Target, a DUF732 domain-containing protein from Mycobacteriaceae: MFSRLTTASAIVAAALGSTLALSTGTATASPAQDEQFANILTQLDIPHESPEQAATLGNHICRLLAENGAAGPNPVPVVRGVVTTLTNGGLEKGQAVQVMRASAAIYCPQFGSVMGR

Starting antibody Fv, numbered sequentially along each chain: VH: QVQLTESGPGLVAPSQSLSITCTVSGFSLTSYSVHWVRQPPGKGLEWLVVIWWRGKTVYNSALKSRLSISKDNSKSQVFLKMNSLQTDDTAMYYCARRNTFDYWGQGTTLTVSS VL: DIELTQSPATLSVTPGDSVSLSCRASQSVFDIFHWYQQKSHESPRLLIKYDSFPQSGIPSRFSGSGSGTDFTLSINSVETEDFGMYFCQQSNYTPFTFGGGTKLEIK

Computed backbone of the complex, before any changes:
């Protein structure tokens, strides 16, 4: 099940907190983004326990895109490989495509342009 | 192997309440959403309500004041209650799995008539 | 609420014809859009999920395509068992909504 990979480390929160507190003191972008992503998972019918757990999946998808070279000259095999990884973890292909697009839009927008292919 | 089965009273009088049950097998209610959808005779489909795996519910706003959904995960049952029935609530009532409605029950007919 | 408008309301064809059924959404539902078939006295059956992905067991003559607001179900070489009602549905925004249906009937 893909969920075994999504239970990896959850250390990302420490990297984001300090610079946001200086300017506005508003809710950090991370909690708002996590809630947004969790709502998308609900609409895609992808089970999750919390916005934090949902975010773990989103960040893991972004890591797969980055580590396998989605920013490189040939992103199509990388995108297809991520979809295959998600379907091997139990998602339907349509769910996998849409959750990968949502992950990019919210957590790794540098990969947004390769999702339409 | 995945199966959903609706059961209900069939005939009820106006102003009374409806209770119908969806019994599921081949999947766990802790991992899948279940929806209620109705179809008046000779007409189209109307989505009523969903209950997701952790118990979150969303109702069709047009009917929200009269609808209630709940479930018993250990019995694999989802319950729909509808109050203040009128003749135009006469329809086939289905339960279906997931937001894609990938499996449907056979439906149970409700007739609201005096 | 997202209104789904199906056209035509009725489509009369001879077995072997190829046809397209249309569904238009009142605003973008992205690809979170599904097609169902309902034969007389039966429950609906999922045909195509997420715009273009067939449900398991669906004959290859059925295919879907679309672009956020305009969706098409295509049936290549209609067979006698294909006659019945076809509904579209979106599940991107609650309340989830269905189109009014297209009746596919024998000419």
């Amino acid at each position: 099940m893909f969920s075994r990979l999504t239970t990896a480390s959850a250390i990302v929160a420490a990297a984001l907190g300090s610079t946001l507190a200086l300017s506005t003191g508003t809710a950090t972008a991370s909690p708002a983004q996590d809630e947004q992503f969790a709502n998308i998972l609900t609409q895609l019918d992808i089970p999750h326990e919390s916005p934090e757990q949902a975010a773990t999946l989103g960040n893991h998808i972004c890591r797969l895109l980055a580590e396998n070279g989605a920013a490189g000259p040939n992103p199509v095999p990388v995108v297809r490989g991520v979809v295959t990884t998600l379907t091997n973890g139990g998602l339907e292909k349509g769910q996998a495509v849409q959750v990968m697009r949502a992950s990019a839009a919210i957590y790794c927008p540098q990969f947004g342009s390769v999702m339409g292919r | 192997q995945v199966q959903l089965t609706e059961s209900g009273p069939g005939l009820v009088a106006p102003s009374q309440s409806l209770s119908i049950t969806c019994t599921v097998s081949g999947f766990s209610l802790t991992s899948y959403s279940v929806h209620w959808v109705r179809q008046p005779p000779g007409k189209g489909l109307e989505w009523l309500v969903v209950i997701w795996w952790r118990g979150k519910t969303v109702y069709n706003s047009a009917l929200k004041s009269r609808l209630s959904i709940s479930k018993d995960n250990s019995k694999s049952q989802v319950f729909l209650k509808m109050n203040s029935l009128q003749t135009d609530d006469t329809a086939m009532y289905y339960c279906a799995r997931r937001n894609t409605f990938d499996y449907w029950g056979q439906g149970t007919t409700l007739t609201v008539s005096s | 609420d997202i209104e789904l408008t199906q056209s035509p309301a009725t489509l009369s064809v001879t077995p072997g014809d190829s046809v397209s059924l249309s569904c238009r959404a009142s605003q973008s539902v992205f690809d979170i859009f599904h097609w169902y078939q309902q034969k007389s006295h039966e429950s609906p059956r999922l045909l195509i999920k997420y715009d273009s992905f067939p449900q398991s067991g669906i004959p290859s003559r059925f295919s879907g395509s679309g672009s956020g607001t305009d969706f098409t179900l295509s049936i290549n070489s209609v067979e006698t068992e294909d006659f019945g009602m076809y509904f579209c549905q979106q599940s991107n925004y609650t309340p989830f909504t269905f189109g009014g249906g297209t009746k596919l009937e024998i000419k």

Every structure and outcome here reflects a computational model's reading of the interface, not a laboratory measurement.

## Variant 1: light Phe53→Tyr

Light Phe53, in CDR-L2, rests against target Lys93 and Gly94. If Phe53→Tyr were made alone, binding would probably be severely compromised. The variant cannot be placed reliably on the target, and the contacts do not explain why one added hydroxyl costs so much. The starting design remains the parent.

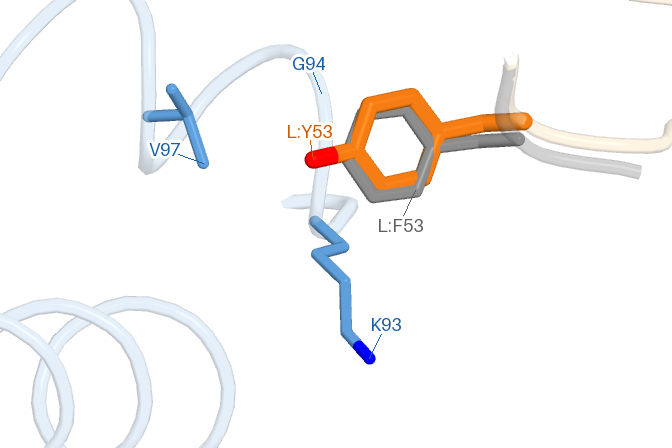
Light Phe53→Tyr, with the old side chain in gray, the new one in orange, and target Lys93, Gly94 and Val97 in blue. These views use one predicted model apiece and draw its polar contacts as dashes; a bond that most other predictions lack is treated as absent in the text.

## Variant 2: heavy Ser33→Ala, light Phe53→Tyr and Phe96→Leu

Light Phe53→Tyr returns with substitutions at heavy Ser33 (CDR-H1), which hydrogen-bonds to target Asp45, and light Phe96 (CDR-L3), which grazes target Gln43. Predicted affinity increases, and this variant becomes the parent.

Light Tyr53 packs against target Lys93 and Gly94, heavy Ala33 only brushes target Asp45, and light Leu96 makes no lasting contact. The light Ser91 backbone gains a hydrogen bond to target Gln43. The two smaller side chains may let the loops settle differently, but neither is tested alone.

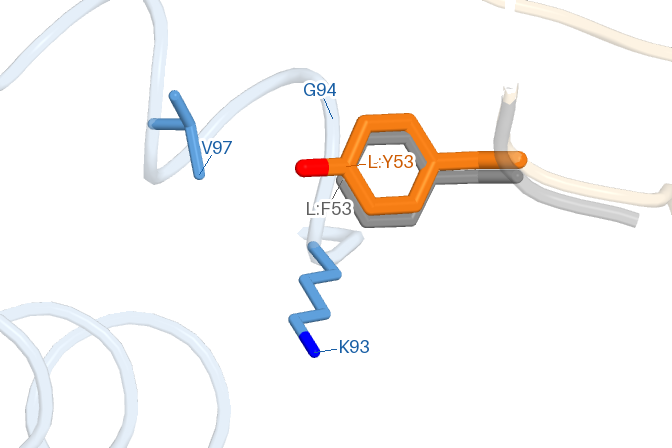
Light Phe53→Tyr beside target Lys93, Gly94 and Val97.

## Variant 3: light Asp31→Glu

Light Asp31, in CDR-L1, forms a salt bridge with target Arg101. Bearing Asp31→Glu, the antibody is predicted to bind more strongly, and the substitution is carried forward. Glutamate keeps the bridge and also packs against target Arg117. Its extra methylene probably gives the acid better reach into this basic patch.

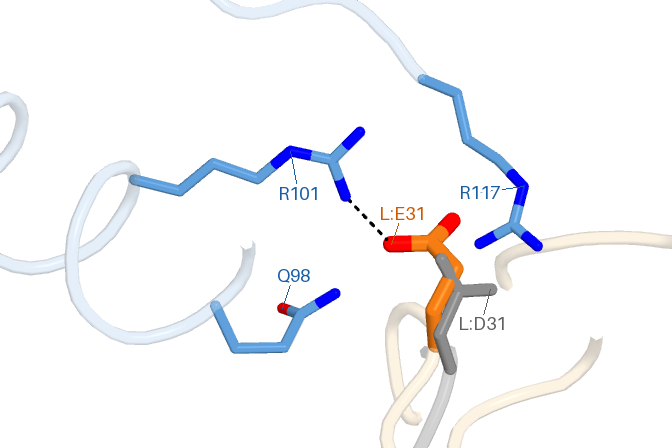
Light Asp31→Glu with target Gln98, Arg101 and Arg117.

## Variant 4: light Tyr53→Asn

The ring of light Tyr53 covers target Lys93 and Gly94. In the prediction, the Tyr53→Asn form performs worse than the parent and is set aside.

Asparagine scarcely reaches either residue, and the pose shifts. Heavy Lys56 gains a hydrogen bond to target Asn39, but light Glu31 and Lys49 lose their packing against target Arg117 and Glu92, respectively. A small amide seems unable to replace a flat ring over the exposed backbone at glycine.

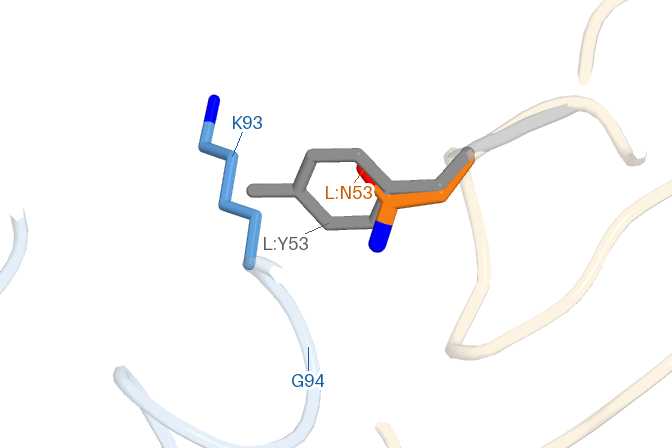
Light Tyr53→Asn near target Lys93 and Gly94, with the parent overlaid on the new pose.

## Variant 5: heavy Asn99→Thr, light Asp51→Lys

Heavy Asn99 (CDR-H3) hydrogen-bonds to the backbone of target Thr42 and Gln43, and holds target Asp45 through packing and its own backbone. Light Asp51 (CDR-L2) skims target Arg117. With both substitutions, binding would probably be compromised, so the parent stands.

Heavy Thr99 adds a hydrogen bond to target Asp45 but loses the one to Thr42, and light Lys51 has no stable partner. Light Tyr50 loses its bond to the target Leu44 backbone, and light Glu31 its packing against target Arg117. Threonine's shorter reach or the added positive charge near arginine could be responsible.

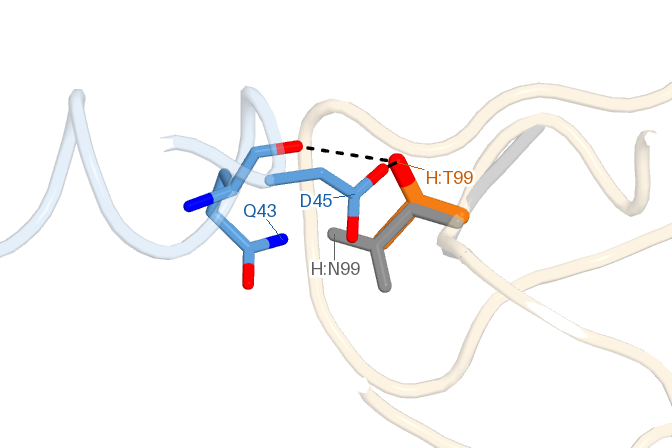
Heavy Asn99→Thr near target Gln43 and Asp45, with the parent overlaid on the new pose.

## Variant 6: heavy Trp52→Phe, light Tyr50→Pro and Tyr93→Leu

Heavy Trp52 (CDR-H2) lies against target Thr42, and light Tyr93 (CDR-L3) grazes target Gln43. Light Tyr50 (CDR-L2) covers target Gly94 and Gln95 and hydrogen-bonds to the Leu44 backbone. Predicted affinity falls far below the parent's, and no dependable pose emerges. Proline, lacking both aromatic ring and hydroxyl, is a plausible cause, although the three effects cannot be separated.

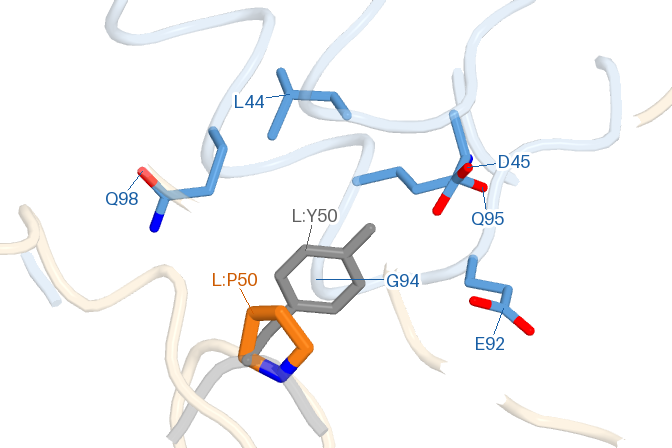
Light Tyr50→Pro overlaid on the parent's pose, near target Leu44, Gly94 and Gln95.

## Variant 7: light Glu31→Ile

Light Glu31 pairs with target Arg101 and packs against Arg117. Bearing Glu31→Ile, the antibody is expected to bind less strongly, so glutamate stays.

Isoleucine gives up both contacts and leans on target Gln98, which light Ile32 no longer packs against. Among other shifts, light Phe30 meets target Arg101, and heavy Asn99 trades its bond to target Thr42 for more contact with Gln43. The new packing apparently does not repay the lost salt bridge.

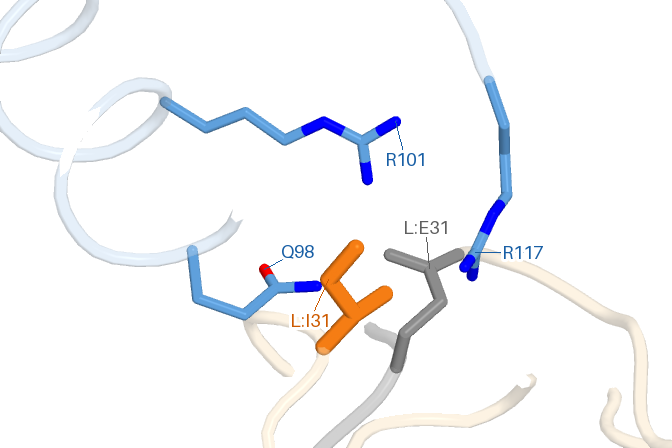
Light Glu31→Ile with target Gln98, Arg101 and Arg117.

## Variant 8: heavy Trp53→Arg and Arg98→Asn, light Ser91→His

Heavy Trp53 (CDR-H2) spans target Thr42, Asp45, Ile46 and Pro47 and hydrogen-bonds to the His48 backbone. Heavy Arg98 (CDR-H3) forms salt bridges with target Asp45 and Glu92 and a hydrogen bond with Gln95. The light Ser91 backbone (CDR-L3) bonds to target Gln43.

This form is predicted to perform far worse than the parent and has no reliable placement. Removing a broad ring and a charge partner together probably strips away too much of the interface.

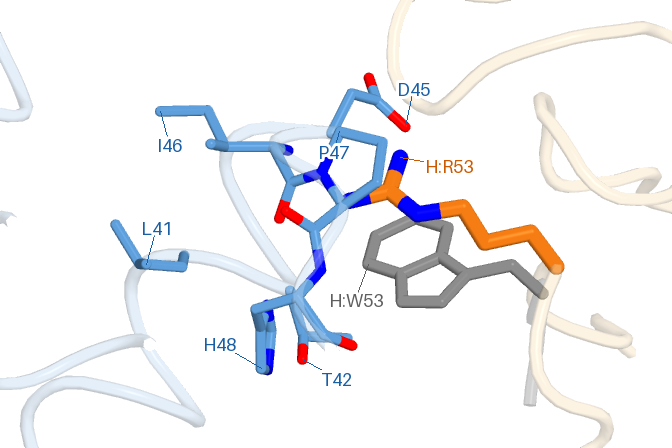
Heavy Trp53→Arg overlaid on the parent's pose, near target Thr42, Asp45, Ile46, Pro47 and His48.

## Variant 9: light Gln27→Trp, Ile32→Ser and Tyr50→Gln

In CDR-L1, light Gln27 has no persistent target contact, whereas light Ile32 packs against target Leu44 and Gln98. Light Tyr50 engages target Leu44, Gly94 and Gln95. If all three were replaced in this way, binding would probably be greatly compromised. No trustworthy pose results, perhaps because two polar side chains replace the nonpolar and aromatic surface around target Leu44.

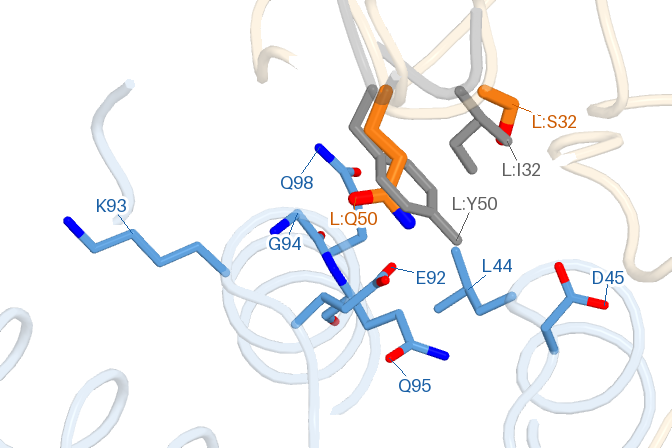
Light Tyr50→Gln and Ile32→Ser overlaid on the parent's pose, near target Leu44, Gly94, Gln95 and Gln98.

## Variant 10: heavy Thr100→Asn and Phe101→Met

In CDR-H3, heavy Thr100 only brushes target Asp45, and heavy Phe101 makes no consistent target contact. With both substitutions, computed affinity increases, and the variant becomes the parent.

Heavy Asn100 lightly touches target Asp45 and Glu92, while heavy Met101 remains without a target partner. Heavy Arg98 loses its salt bridge to target Asp45. These contacts do not explain the gain, which may arise indirectly through the shape of the loop.

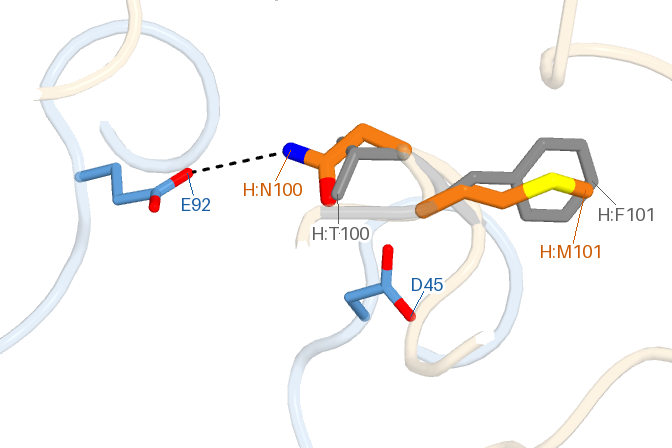
Heavy Thr100→Asn and Phe101→Met near target Asp45 and Glu92, with the previous parent overlaid on the new pose.

## Variant 11: heavy Arg98→Tyr

Heavy Arg98 now packs against target Asp45 and forms a salt bridge with Glu92. Bearing Arg98→Tyr, the antibody is predicted to bind far less strongly than the parent, and its position becomes uncertain. This single substitution suggests that a rigid, neutral ring cannot stand in for a flexible cation between two acids.

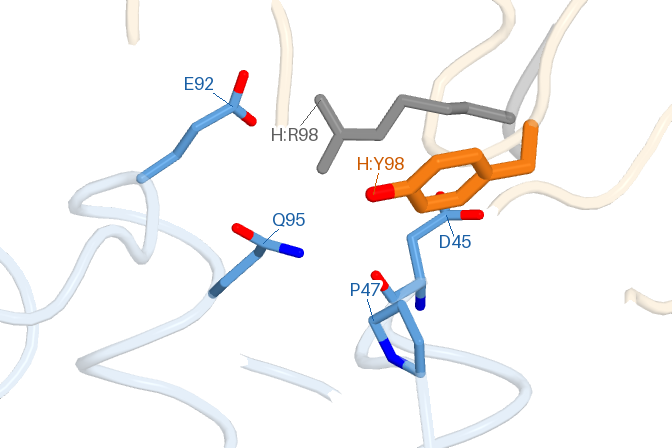
Heavy Arg98→Tyr overlaid on the parent's pose, near target Asp45, Glu92 and Gln95.

## Variant 12: light Phe30→Val and Asp51→Gly

Neither light Phe30 (CDR-L1) nor light Asp51 (CDR-L2) holds a steady target contact in the parent. The modelled variant performs about on a par with the parent, which is retained.

Light Val30 grazes target Gln98, light Gly51 gains no contact, and heavy Asp102 comes near the like-charged target Glu92. Both substituted positions seem peripheral enough to tolerate smaller residues.

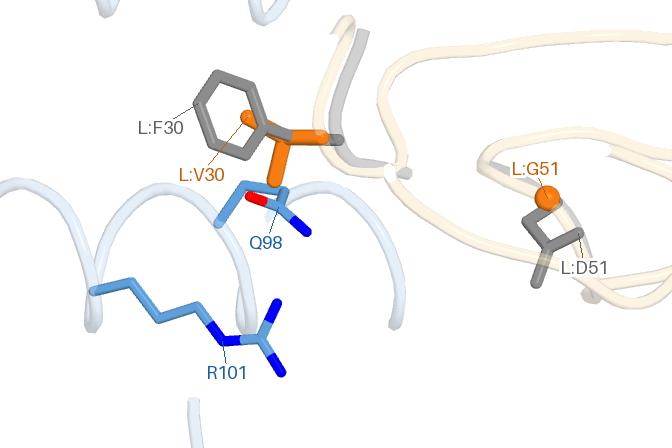
Light Phe30→Val and Asp51→Gly with target Gln98 and Arg101.

## Variant 13: heavy Asn99→Gln and Asn100→His, light Thr94→Ser

Heavy Asn99 hydrogen-bonds to target Thr42, Gln43 and Asp45. Heavy Asn100 skims target Asp45 and Glu92, and light Thr94 (CDR-L3) skims target Gln43. If these substitutions were made, binding would probably be much weaker than the parent's. No pose is well supported. The longer glutamine may misalign the bonds to the target backbone, though the other substitutions could contribute.

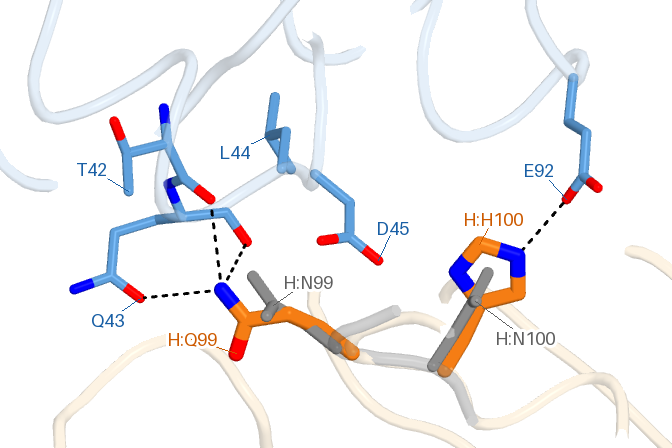
Heavy Asn99→Gln and Asn100→His with target Thr42, Gln43, Asp45 and Glu92.

## Variant 14: heavy Trp53→Thr and Arg98→Tyr, light Lys49→Arg

Heavy Trp53 covers target Thr42 and the loop from Asp45 to His48. Heavy Arg98 and the framework residue light Lys49 both form salt bridges with target Glu92. Predicted affinity drops steeply relative to the parent, leaving no credible pose. Since heavy Arg98→Tyr does this alone, the result says little about the other two substitutions.

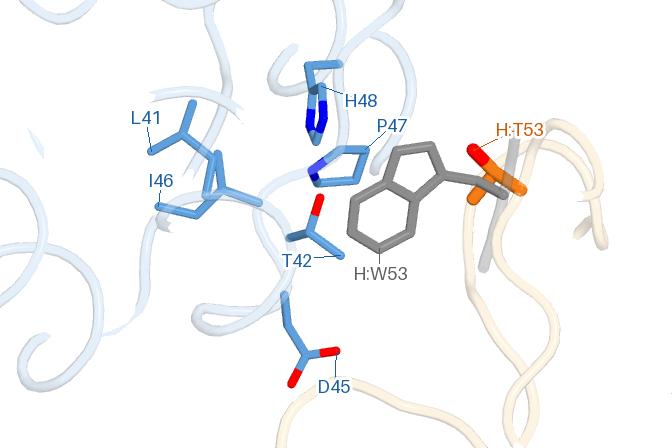
Heavy Trp53→Thr overlaid on the parent's pose, near target Thr42, Asp45, Ile46, Pro47 and His48.

## Variant 15: heavy Ser31→Thr and Arg98→Pro

Heavy Ser31 (CDR-H1) just reaches target Pro47, while heavy Arg98 engages target Asp45 and Glu92. Bearing both substitutions, the antibody is expected to bind much less strongly than the parent and cannot be positioned with confidence. Proline is the likelier cause, as it removes the charge and constrains CDR-H3, but it is not tested alone.

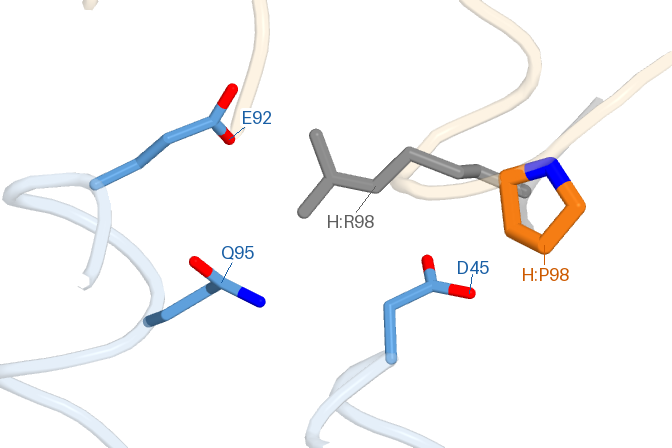
Heavy Arg98→Pro overlaid on the parent's pose, near target Asp45, Glu92 and Gln95.

## Variant 16: light Tyr50→Asn

Light Tyr50 hydrogen-bonds to the target Leu44 backbone and lies across Gly94, Gln95 and Gln98. The Tyr50→Asn form is predicted to perform far worse than the parent.

Asparagine loses the bond and only grazes target Gly94 and Gln95. Light Ile32 and Lys49 lose packing against target Gln98 and Glu92, and light Ser91 loses its bond to target Gln43, although heavy Arg98 regains its bridge to target Asp45. Tyrosine's bulk and reach probably support the surrounding light-chain contacts as well as its own.

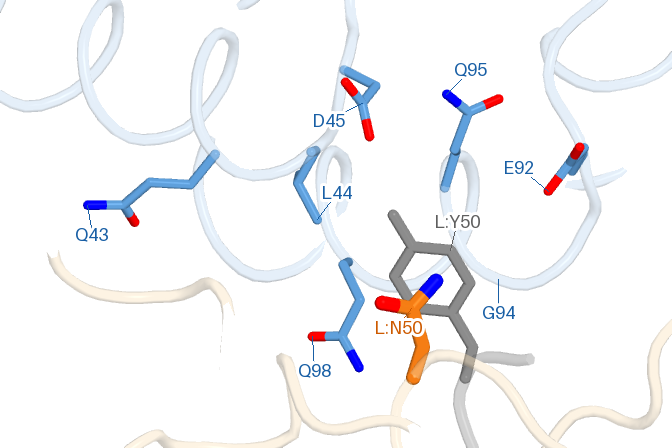
Light Tyr50→Asn with target Leu44, Gly94, Gln95 and Gln98.

## Final design and favored chemistry

The best design is variant 10: VH: QVQLTESGPGLVAPSQSLSITCTVSGFSLTSYAVHWVRQPPGKGLEWLVVIWWRGKTVYNSALKSRLSISKDNSKSQVFLKMNSLQTDDTAMYYCARRNNMDYWGQGTTLTVSS VL: DIELTQSPATLSVTPGDSVSLSCRASQSVFEIFHWYQQKSHESPRLLIKYDSYPQSGIPSRFSGSGSGTDFTLSINSVETEDFGMYFCQQSNYTPLTFGGGTKLEIK

It carries heavy Ser33→Ala, Thr100→Asn and Phe101→Met, with light Asp31→Glu, Phe53→Tyr and Phe96→Leu. Its interface is modelled with confidence, and its predicted binding is far better than the starting design's.

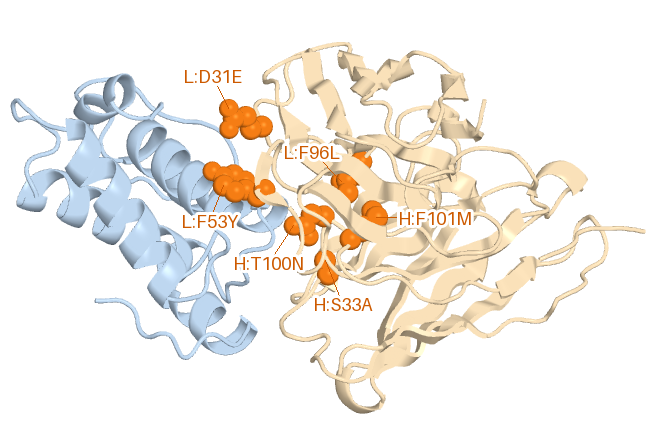
The final complex, with the target in pale blue, the antibody in pale orange, and side chains that differ from the start as orange spheres.

The predictions favor a binder that grips two stretches of the target. Along target Thr42 to Glu49, they favor large rings at heavy Trp52 and Trp53 and a short amide at heavy Asn99 that bonds to the target backbone, though these positions are only altered in combinations. Along target Glu92 to Arg101, they favor aromatic cover from light Tyr50 and Tyr53, with nonpolar light Ile32 alongside. Tyrosine at light 53 is favored only in the company of other substitutions.

The favored charges are complementary: heavy Arg98 and light Lys49 face target Glu92, and an acid at light 31, preferably glutamate, faces target Arg101. The predictions disfavor replacing heavy Arg98, making light 31 hydrophobic, or shrinking either CDR-L2 tyrosine to a small amide. Predicted gains come from substitutions around the main contacts that preserve their rings and charges.